The target is the regulatory protein RecX from Actinomycetes: MLDRLTEVGLVDDRAFAEAWVSSRQERRHLSRRALRDELMKKGVDRTIIDDVLEGVDSDDEYRAAYDLAERRARSMSELAPEVRWRRLAGALARRGFSAGLTTRVLAELDRGLPEDVPGDDW

The starting binder is an antibody Fv, numbered sequentially along each chain: VH: DVQLVESGGGLVQPGGSRKLSCAASGFDFMFFDMHWVRQAPEKGLEWVAYISNVRKDQYYADTVKGRFTISRDNPKNTLFLQMTSLRSEDTAMYYCARDIWHLLFGYYALDVWGAGTTVTVSS VL: DIQLTQSPASLAVSLGQRVTISCRASESLDWDDVDYVQWYQQKPGQPPKLLIYASTNLYSGVPARFSGSGSGTDFSLNIHPVEEDDIAMYFCQQDYKDPRTFGGGTKLEIK

The two are predicted to dock like this:
């Protein structure tokens, strides 16, 4: 009879990966790519990682990126819009968010800026 | 062969006007933000003006605000600095410089500079 | 405005020596684990050239004997070994906030 402890190990790794993803999205605002990299470093099987990350929907990733950008933007009210955009894009890129998602998030954040934001028209 | 070449400097009386040009070659000028930086004789560097490539946003140092206008002609690969109401403290070597920003760091760095053109404001 | 204080204002060293140039900012230049400091070299009669960006990153084509270090308010440019081609003014620059400012410069000579 085969040893069932190996199968229990797979279940434990999945529970670990799910808890890891939930915790890191709330605390560190990490993208799917960054979460995958961390789980790989923890030695979780790639099949488990891919399955767990498939459950992270696009709304969850968007919220993580938006919450990060909004929090960082609070210290930028005195910066030119182009500087603010570059800084926020950099912060999102360093956490593994895609350029497409970054553009969406920053465009939405700009709609909430004060009415006297310079240079928002071409 | 990336190059920036400034022109239009010279001697100007106080209160006078002068327009500097910067001709760009060897790169796609329309994709880069541009700056003017000046250096008075035996002095340090002072940031003068900035213009974005696409948004046409312009920023100026307080020392020149209201007197200088930065502009660009993207089809002609040319950057300009229109200077008016010149003062003796505007005497400097004027450099145009190419902005390169890095996605991961989100900063301005000036990676290509021209050789400069001298403006002398003398009574 | 953010003031950048460079030291020393000038120095003369022998070929092959190590040089350390200091740049101190009037407030922290750190944001999101990035330090918004650049270093430029200006040889006599030439425009400035970019050496280091974001405190520690070597710009493409710059010799490896140049390096940058520091964080927060204290930054350094190191040159080792010093070569005759390094006779120049060296400037730090911040783009942490507007207006962007430069340090006063450090003159390096070979004795």
């Amino acid at each position: 009879m085969l040893d069932r402890l190996t199968e229990v190990g797979l279940v434990d790794d999945r529970a670990f990966a799910e808890a890891w993803v939930s915790s890191r999205q709330e605390r560190r605002h990490l993208s799917r790519r960054a979460l995958r990299d961390e789980l790989m470093k923890k030695g979780v099987d790639r099949t488990i990682i891919d399955d767990v990350l498939e459950g992270v929907d696009s709304d969850d990733e968007y919220r993580a990126a938006y919450d990060l950008a909004e929090r960082r933007a609070r210290s930028m009210s005195e910066l030119a819009p182009e500087v603010r955009w570059r800084r926020l894009a950099g912060a999102l890129a360093r956490r593994g968010f895609s350029a497409g998602l970054t553009t969406r998030v920053l465009a939405e954040l700009d709609r909430g800026l004060p009415e006297d934001v310079p240079g928002d028209d071409w | 062969d990336v190059q920036l070449v400034e022109s239009g400097g010279g001697l100007v009386q106080p209160g006078g006007s002068r327009k500097l040009s910067c001709a760009a070659s060897g790169f796609d000028f329309m994709f880069f933000d541009m700056h003017w930086v000046r250096q008075a004789p035996e002095k340090g560097l002072e940031w003068v003006a900035y213009i974005s490539n696409v948004r046409k946003d312009q920023y100026y140092a307080d020392t020149v605000k209201g007197r200088f206008t930065i502009s660009r002609d993207n089809p002609k690969n040319t950057l300009f600095l229109q200077m008016t109401s010149l003062r003796s403290e505007d005497t400097a070597m004027y450099y145009c410089a190419r902005d390169i920003w890095h996605l991961l760091f989100g900063y301005y760095a000036l990676d290509v500079w021209g050789a400069g053109t001298t403006v002398t404001v003398s009574s | 405005d953010i003031q950048l204080t460079q030291s020393p204002a000038s120095l003369a060293v022998s070929l092959g020596q190590r040089v350390t140039i200091s740049c101190r900012a009037s407030e922290s230049l750190d944001w999101d684990d990035v330090d918004y400091v650049q270093w430029y070299q200006q040889k006599p009669g030439q425009p400035p050239k970019l050496l280091i960006y974001a405190s520690t990153n070597l710009y493409s084509g710059v010799p490896a004997r140049f390096s940058g270090s520091g964080s927060g308010t204290d930054f350094s440019l190191n040159i080792h070994p010093v070569e005759e081609d390094d006779i120049a003014m060296y400037f730090c620059q911040q783009d942490y906030k507007d207006p962007r400012t430069f340090g006063g410069g450090t003159k390096l000579e070979i004795k």

The site is a largely helical, arginine-rich surface with a short loop from Met76 to Ala80. Heavy Asp33 and Asp99 pair with RecX Arg86, heavy Arg55 pairs with RecX Glu82, and light-chain CDR1 lies across RecX Arg72, Arg87 and Arg94. All structures and binding effects here come from computation, not experiment.

In this model, histidine in place of light Asp32 appears to leave the antibody worse at binding RecX. The aspartate forms salt bridges with RecX Arg72, Arg94 and Arg95, which a mostly neutral histidine presumably cannot replace. The variant cannot be placed reliably, so its contacts are unknown, and the starting design remains the baseline.

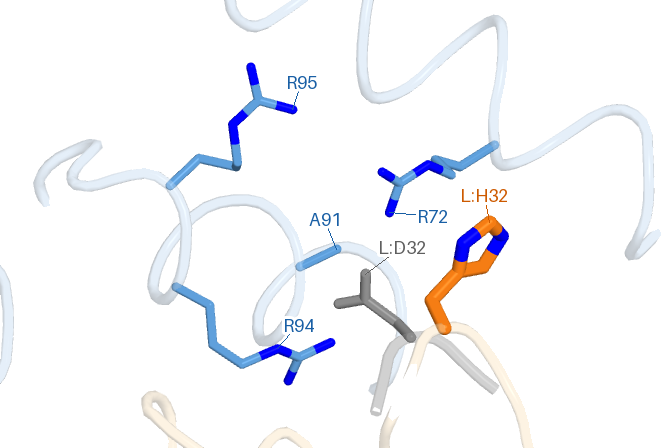
Histidine (orange) replaces light Asp32 (gray), with RecX Arg72, Ala91, Arg94 and Arg95 in blue. Throughout, dashed lines are the polar contacts of just the one model drawn; a bond that most other predictions lack is treated as absent in the text.

If you put threonine in place of heavy Tyr108 and asparagine in place of light Asp98, predicted binding goes up. The tyrosine rests against RecX Arg86, whereas the threonine hydrogen-bonds to it in a shifted pose. Light 98 stays peripheral, grazing RecX Ala80 and now Val83. Either mutation could be responsible, and both enter the baseline.

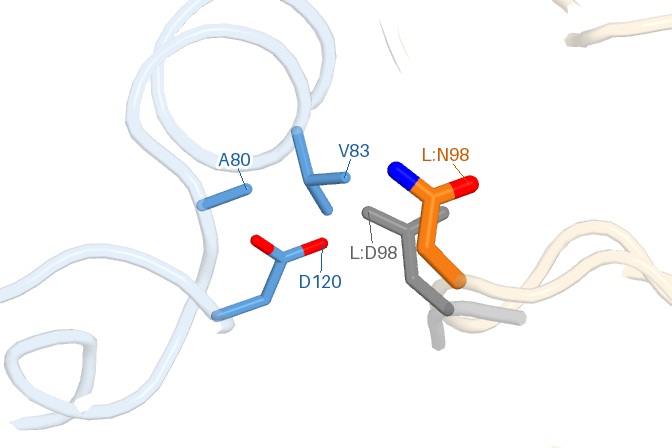
Asparagine replaces light Asp98, with RecX Ala80, Val83 and Asp120.

With serine in place of light Arg100, the antibody is expected to bind tighter. The arginine sits close to RecX Arg86, and the serine makes no lasting contact, so relief of charge repulsion is the likely explanation. As the pose adjusts, light Trp31 gains hydrogen bonds to RecX Ser75 and the Arg72 backbone. The serine is kept.

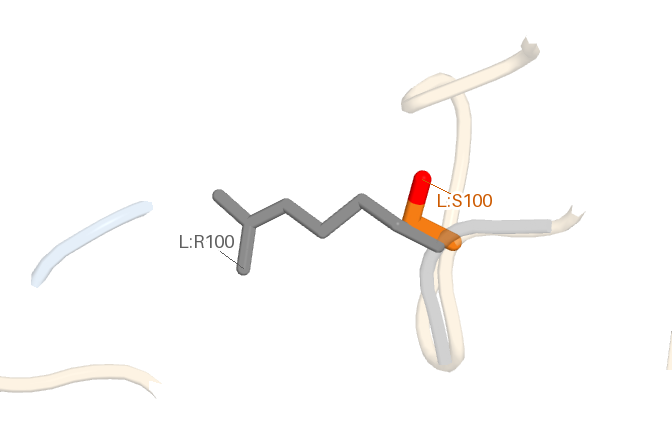
Serine replaces light Arg100, with no RecX residue near enough to draw.

Tyrosine in place of light Trp31, together with serine in place of light Val34, leaves modelled binding far worse. The tryptophan lies against RecX Arg72, Met76, Arg87, Leu88 and Ala91, while the valine only brushes Arg94. That makes the smaller ring my first suspect, but the mutations come together and yield no trustworthy pose. Both are dropped.

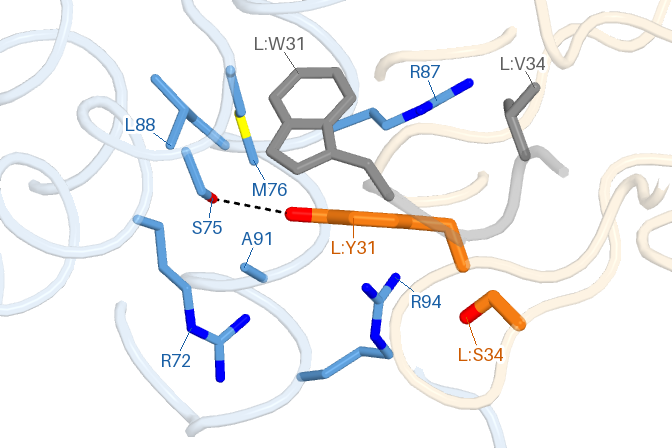
Tyrosine and serine replace light Trp31 and Val34, amid RecX Arg72, Met76, Arg87 and Arg94.

Put phenylalanine in place of heavy Ser52, and computed binding falls sharply. Both side chains touch RecX Glu82, but the pose moves, and the light chain loses its salt bridge to RecX Arg87 and backbone hydrogen bonds involving RecX Arg72 and Ser77. The bulky ring probably levers the antibody out of position, and serine stays.

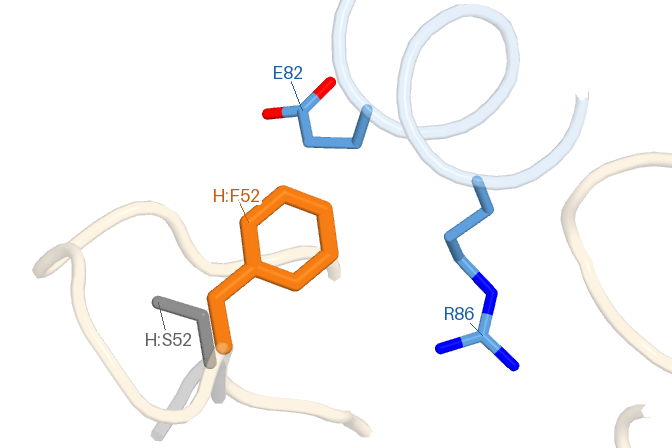
Phenylalanine replaces heavy Ser52, with RecX Glu82 and Arg86.

After glutamine goes in place of heavy Tyr50 and tyrosine in place of light Asn98, the antibody is predicted to bind more loosely. Heavy 50 skims RecX Glu82 and Arg86 either way, while light 98, previously marginal, now presses against RecX Ala80, Glu82 and Val83. The accompanying shift costs light Trp31 its hydrogen bonds, which may outweigh that gain. The baseline holds.

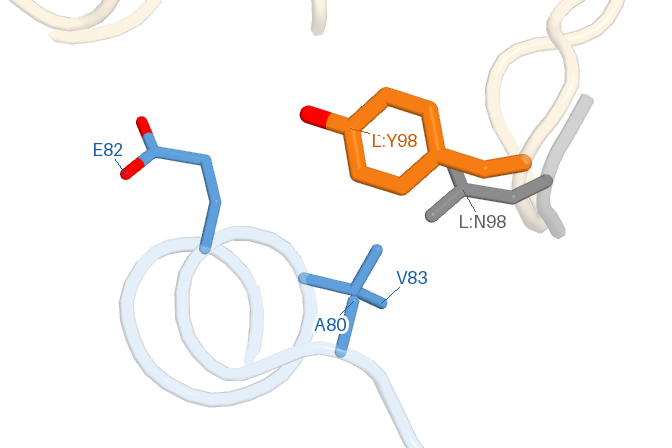
Tyrosine replaces light Asn98, with RecX Ala80, Glu82 and Val83.

In this model, arginine in place of heavy Tyr50, phenylalanine in place of heavy Tyr59 and isoleucine in place of light Val34 appear to make a far worse binder. The arginine turns glancing contacts into a salt bridge with RecX Glu82, but also brings positive charge beside Arg86. The phenylalanine trades RecX Pro81 for Glu82, and the isoleucine leans more fully on RecX Arg94. Meanwhile the pose shifts and light Asp95 loses its salt bridge to RecX Arg87. Repulsion may contribute, though no mutation is isolated, and none is kept.

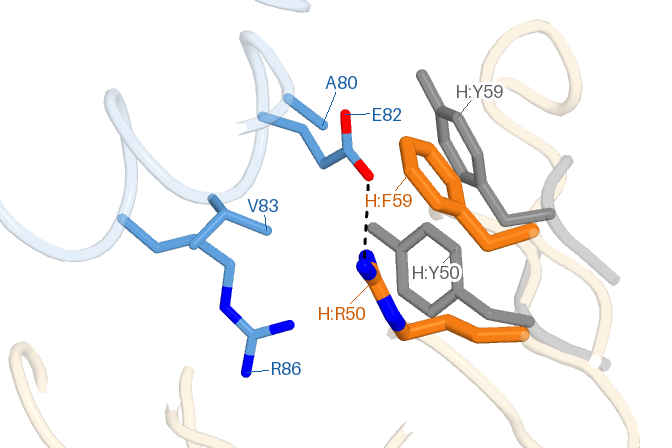
Phenylalanine and arginine replace heavy Tyr59 and Tyr50, with RecX Ala80, Glu82, Val83 and Arg86.

If you put proline in place of heavy Leu103, leucine in place of heavy Phe105 and tyrosine in place of light Ser100, predicted binding rises. The old residues hardly engage RecX, and the new ones only graze it: proline at Arg86, leucine at Arg86 and Arg94, tyrosine at Leu79 and Val83. The benefit may be indirect, perhaps through loop shape, and heavy Tyr50 now settles against RecX Ala80. All three mutations join the baseline.

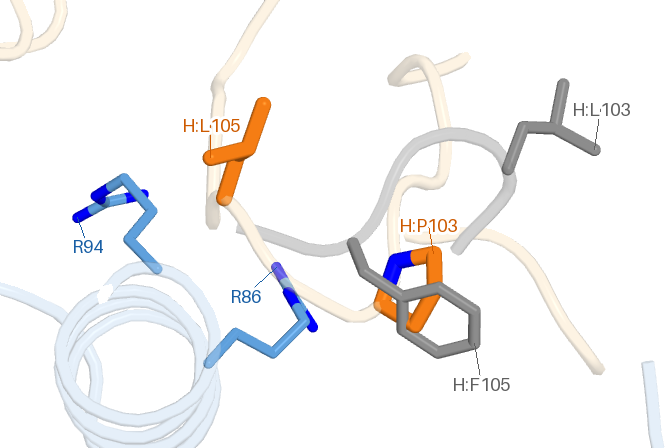
Leucine and proline replace heavy Phe105 and Leu103, with RecX Arg86 and Arg94.

With threonine in place of heavy Tyr107, the antibody is expected to bind more tightly. The pose shifts, but both residues make only slight contact with RecX Arg86 and Arg87, so the contacts do not explain the gain. The threonine is carried forward.

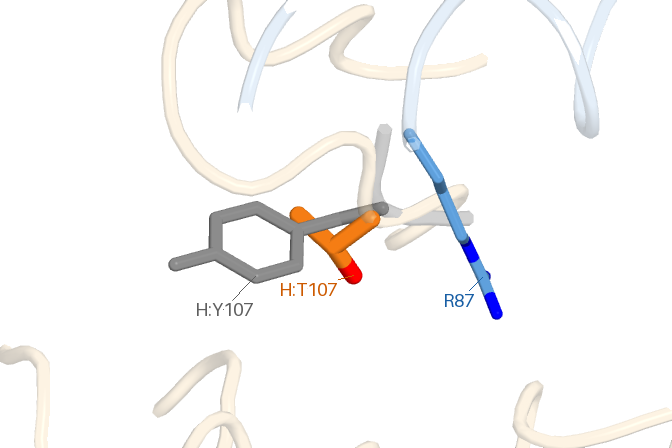
Threonine replaces heavy Tyr107, with RecX Arg87.

Lysine in place of heavy Arg55 and serine in place of heavy Tyr59 leave modelled binding no better or worse. The lysine gives up the arginine's contact with RecX Glu82, and the serine loses the tyrosine's hydrogen bond and packing with RecX Glu78. Those contacts seem dispensable, but the baseline is unchanged.

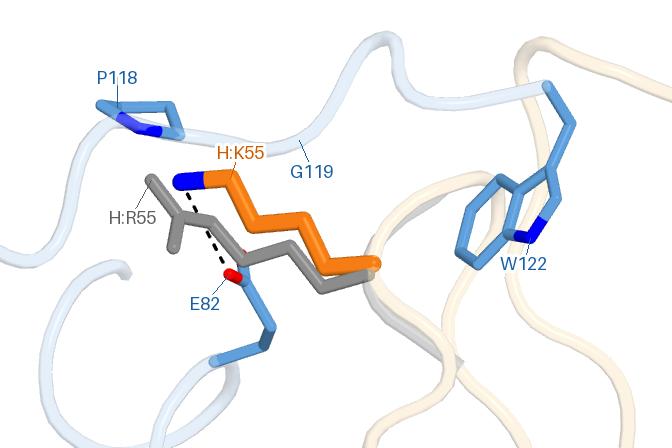
Lysine replaces heavy Arg55, with RecX Glu82, Pro118, Gly119 and Trp122.

Put glutamate in place of heavy Tyr50, phenylalanine in place of light Tyr96 and arginine in place of light Tyr100, and computed binding drops steeply. Nonpolar contacts give way to like-charge pairs, with the glutamate near RecX Glu82 and the arginine near RecX Arg86. In the shifted pose, light 96 loses its hydrogen bond to RecX Ser77 and moves to Arg87. Repulsion is a plausible cause, though the blame cannot be apportioned. The variant is discarded.

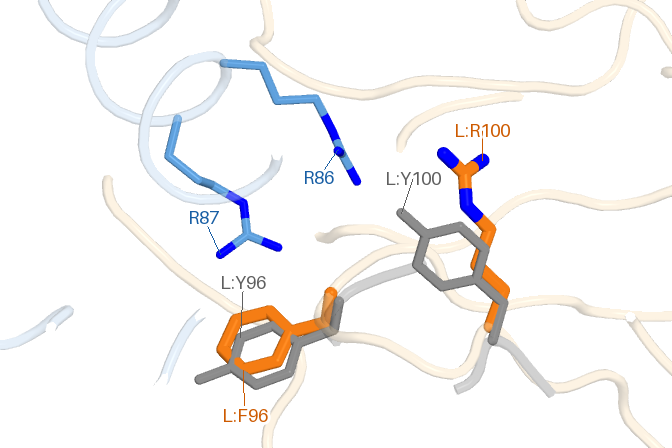
Phenylalanine and arginine replace light Tyr96 and Tyr100, with RecX Arg86 and Arg87.

After methionine goes in place of light Trp31, the antibody is predicted to bind far more loosely. Methionine reaches RecX Met76 and Leu79 but loses the indole's hydrogen bonds and its contacts with Arg72, Arg87, Leu88 and Ala91, and the pose moves. A flexible chain apparently cannot stand in for a broad ring bearing a hydrogen-bond donor. Tryptophan stays.

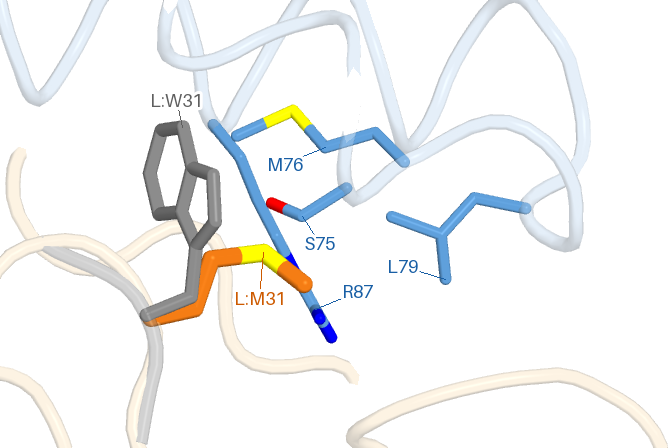
Methionine replaces light Trp31, with RecX Ser75, Met76, Leu79 and Arg87.

In this model, glycine in place of heavy Val54 and tyrosine in place of heavy Trp101 appear to leave binding about the same. Neither residue at heavy 54 holds on to RecX, and either ring at heavy 101 lies against RecX Arg86, suggesting that the smaller aromatic face suffices. Neither mutation is adopted.

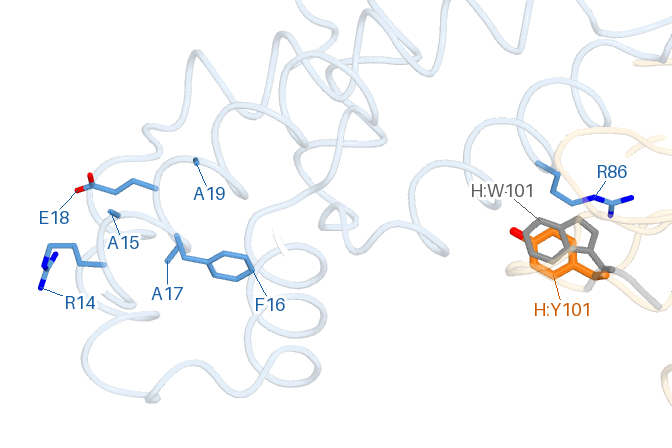
Tyrosine replaces heavy Trp101, with RecX Arg86 and the stretch from Arg14 to Ala19.

If you put serine in place of heavy Asp57, predicted binding stays put. The aspartate touches RecX Pro81 and the like-charged Glu82, whereas the serine hydrogen-bonds to Glu82, as heavy Ser52 now does too. Lost packing may offset the better chemistry, and the baseline keeps aspartate.

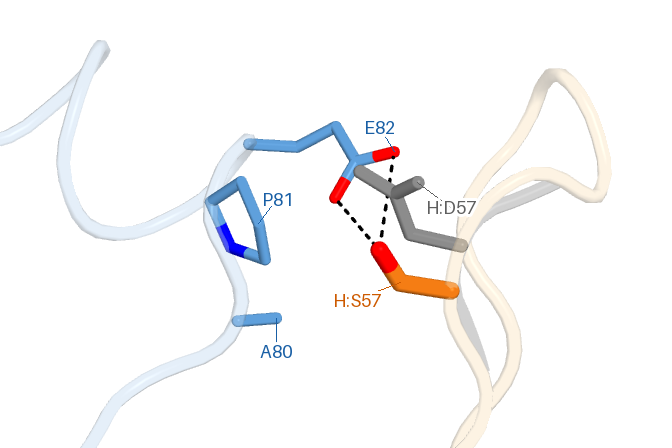
Serine replaces heavy Asp57, with RecX Ala80, Pro81 and Glu82.

With isoleucine in place of heavy Tyr50 and leucine in place of heavy Val54, the antibody is expected to bind much as before. Isoleucine meets RecX Ala80 and Val83 more lightly than tyrosine does, and heavy 54 remains disengaged. Heavy Tyr59 moves onto RecX Ala80, perhaps compensating. The baseline stands.

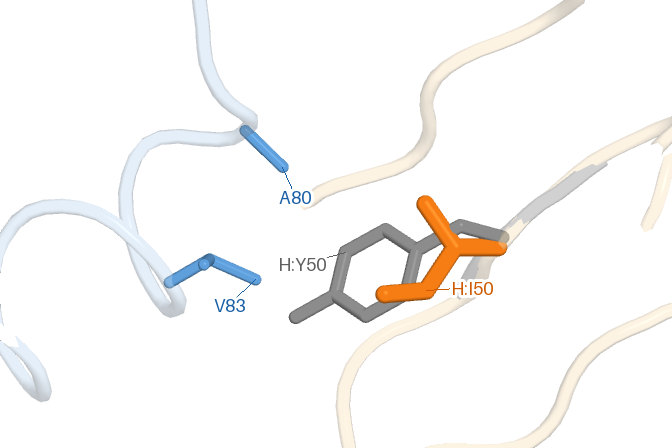
Isoleucine replaces heavy Tyr50, with RecX Ala80 and Val83.

Serine in place of heavy Asn53 leaves modelled binding essentially unchanged. The asparagine has no persistent partner, and the serine just brushes RecX Arg24 and Glu82, consistent with a peripheral position. Heavy Ser52 gains a hydrogen bond to RecX Glu82 without evident benefit, and the mutation is not kept.

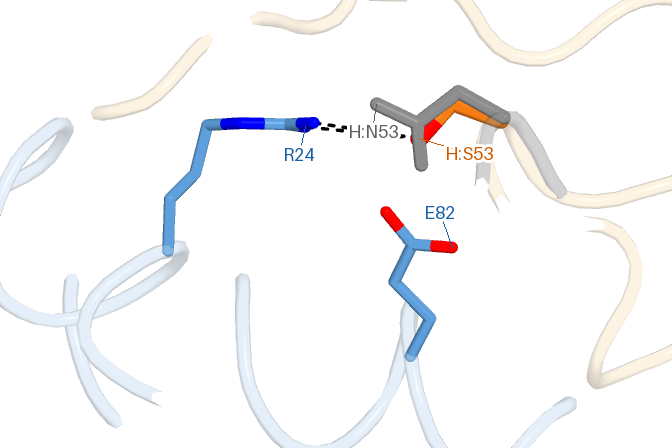
Serine replaces heavy Asn53, with RecX Arg24 and Glu82.

The best design carries heavy Pro103, Leu105, Thr107 and Thr108 with light Asn98 and Tyr100. Its interface is confidently modelled, and it is predicted to bind far better than the starting antibody: VH: DVQLVESGGGLVQPGGSRKLSCAASGFDFMFFDMHWVRQAPEKGLEWVAYISNVRKDQYYADTVKGRFTISRDNPKNTLFLQMTSLRSEDTAMYYCARDIWHPLLGTTALDVWGAGTTVTVSS VL: DIQLTQSPASLAVSLGQRVTISCRASESLDWDDVDYVQWYQQKPGQPPKLLIYASTNLYSGVPARFSGSGSGTDFSLNIHPVEEDDIAMYFCQQDYKNPYTFGGGTKLEIK

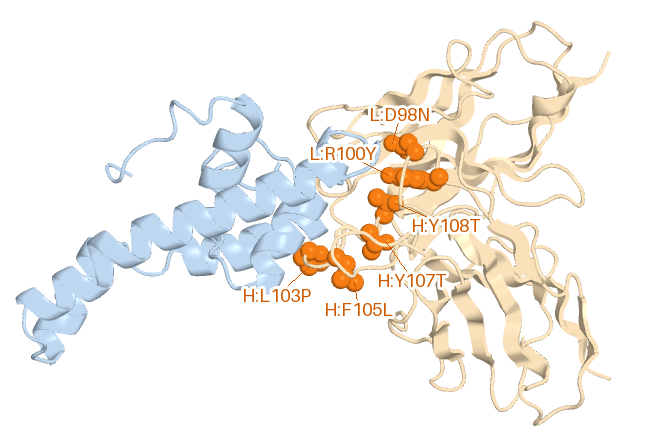
The final complex has RecX in pale blue, the antibody in pale orange and the mutated side chains as orange spheres.

The predictions favor a binder that meets RecX's arginines with acids and aromatic faces. The best-supported anchors are light Trp31, whose ring spans RecX Arg72, Met76 and Arg87, and light Asp32, which pairs with RecX Arg72, Arg94 and Arg95. Heavy Asp33 and Asp99 at RecX Arg86, and light Asp95 at RecX Arg87, fit the same pattern, though no variant tests them. Heavy 101 accepts tryptophan or tyrosine.

Around that core, the predictions favor an uncharged residue at light 100, a small one at heavy 52 and threonine over tyrosine at heavy 107. The other retained mutations, and a hydrophobic side chain at heavy 50, have support only from combined changes. Heavy 53, 54, 55 and 57 look tolerant. The things to avoid are positive charge beside RecX Arg86, bulk at heavy 52, and new contacts that come at the cost of unseating light Trp31.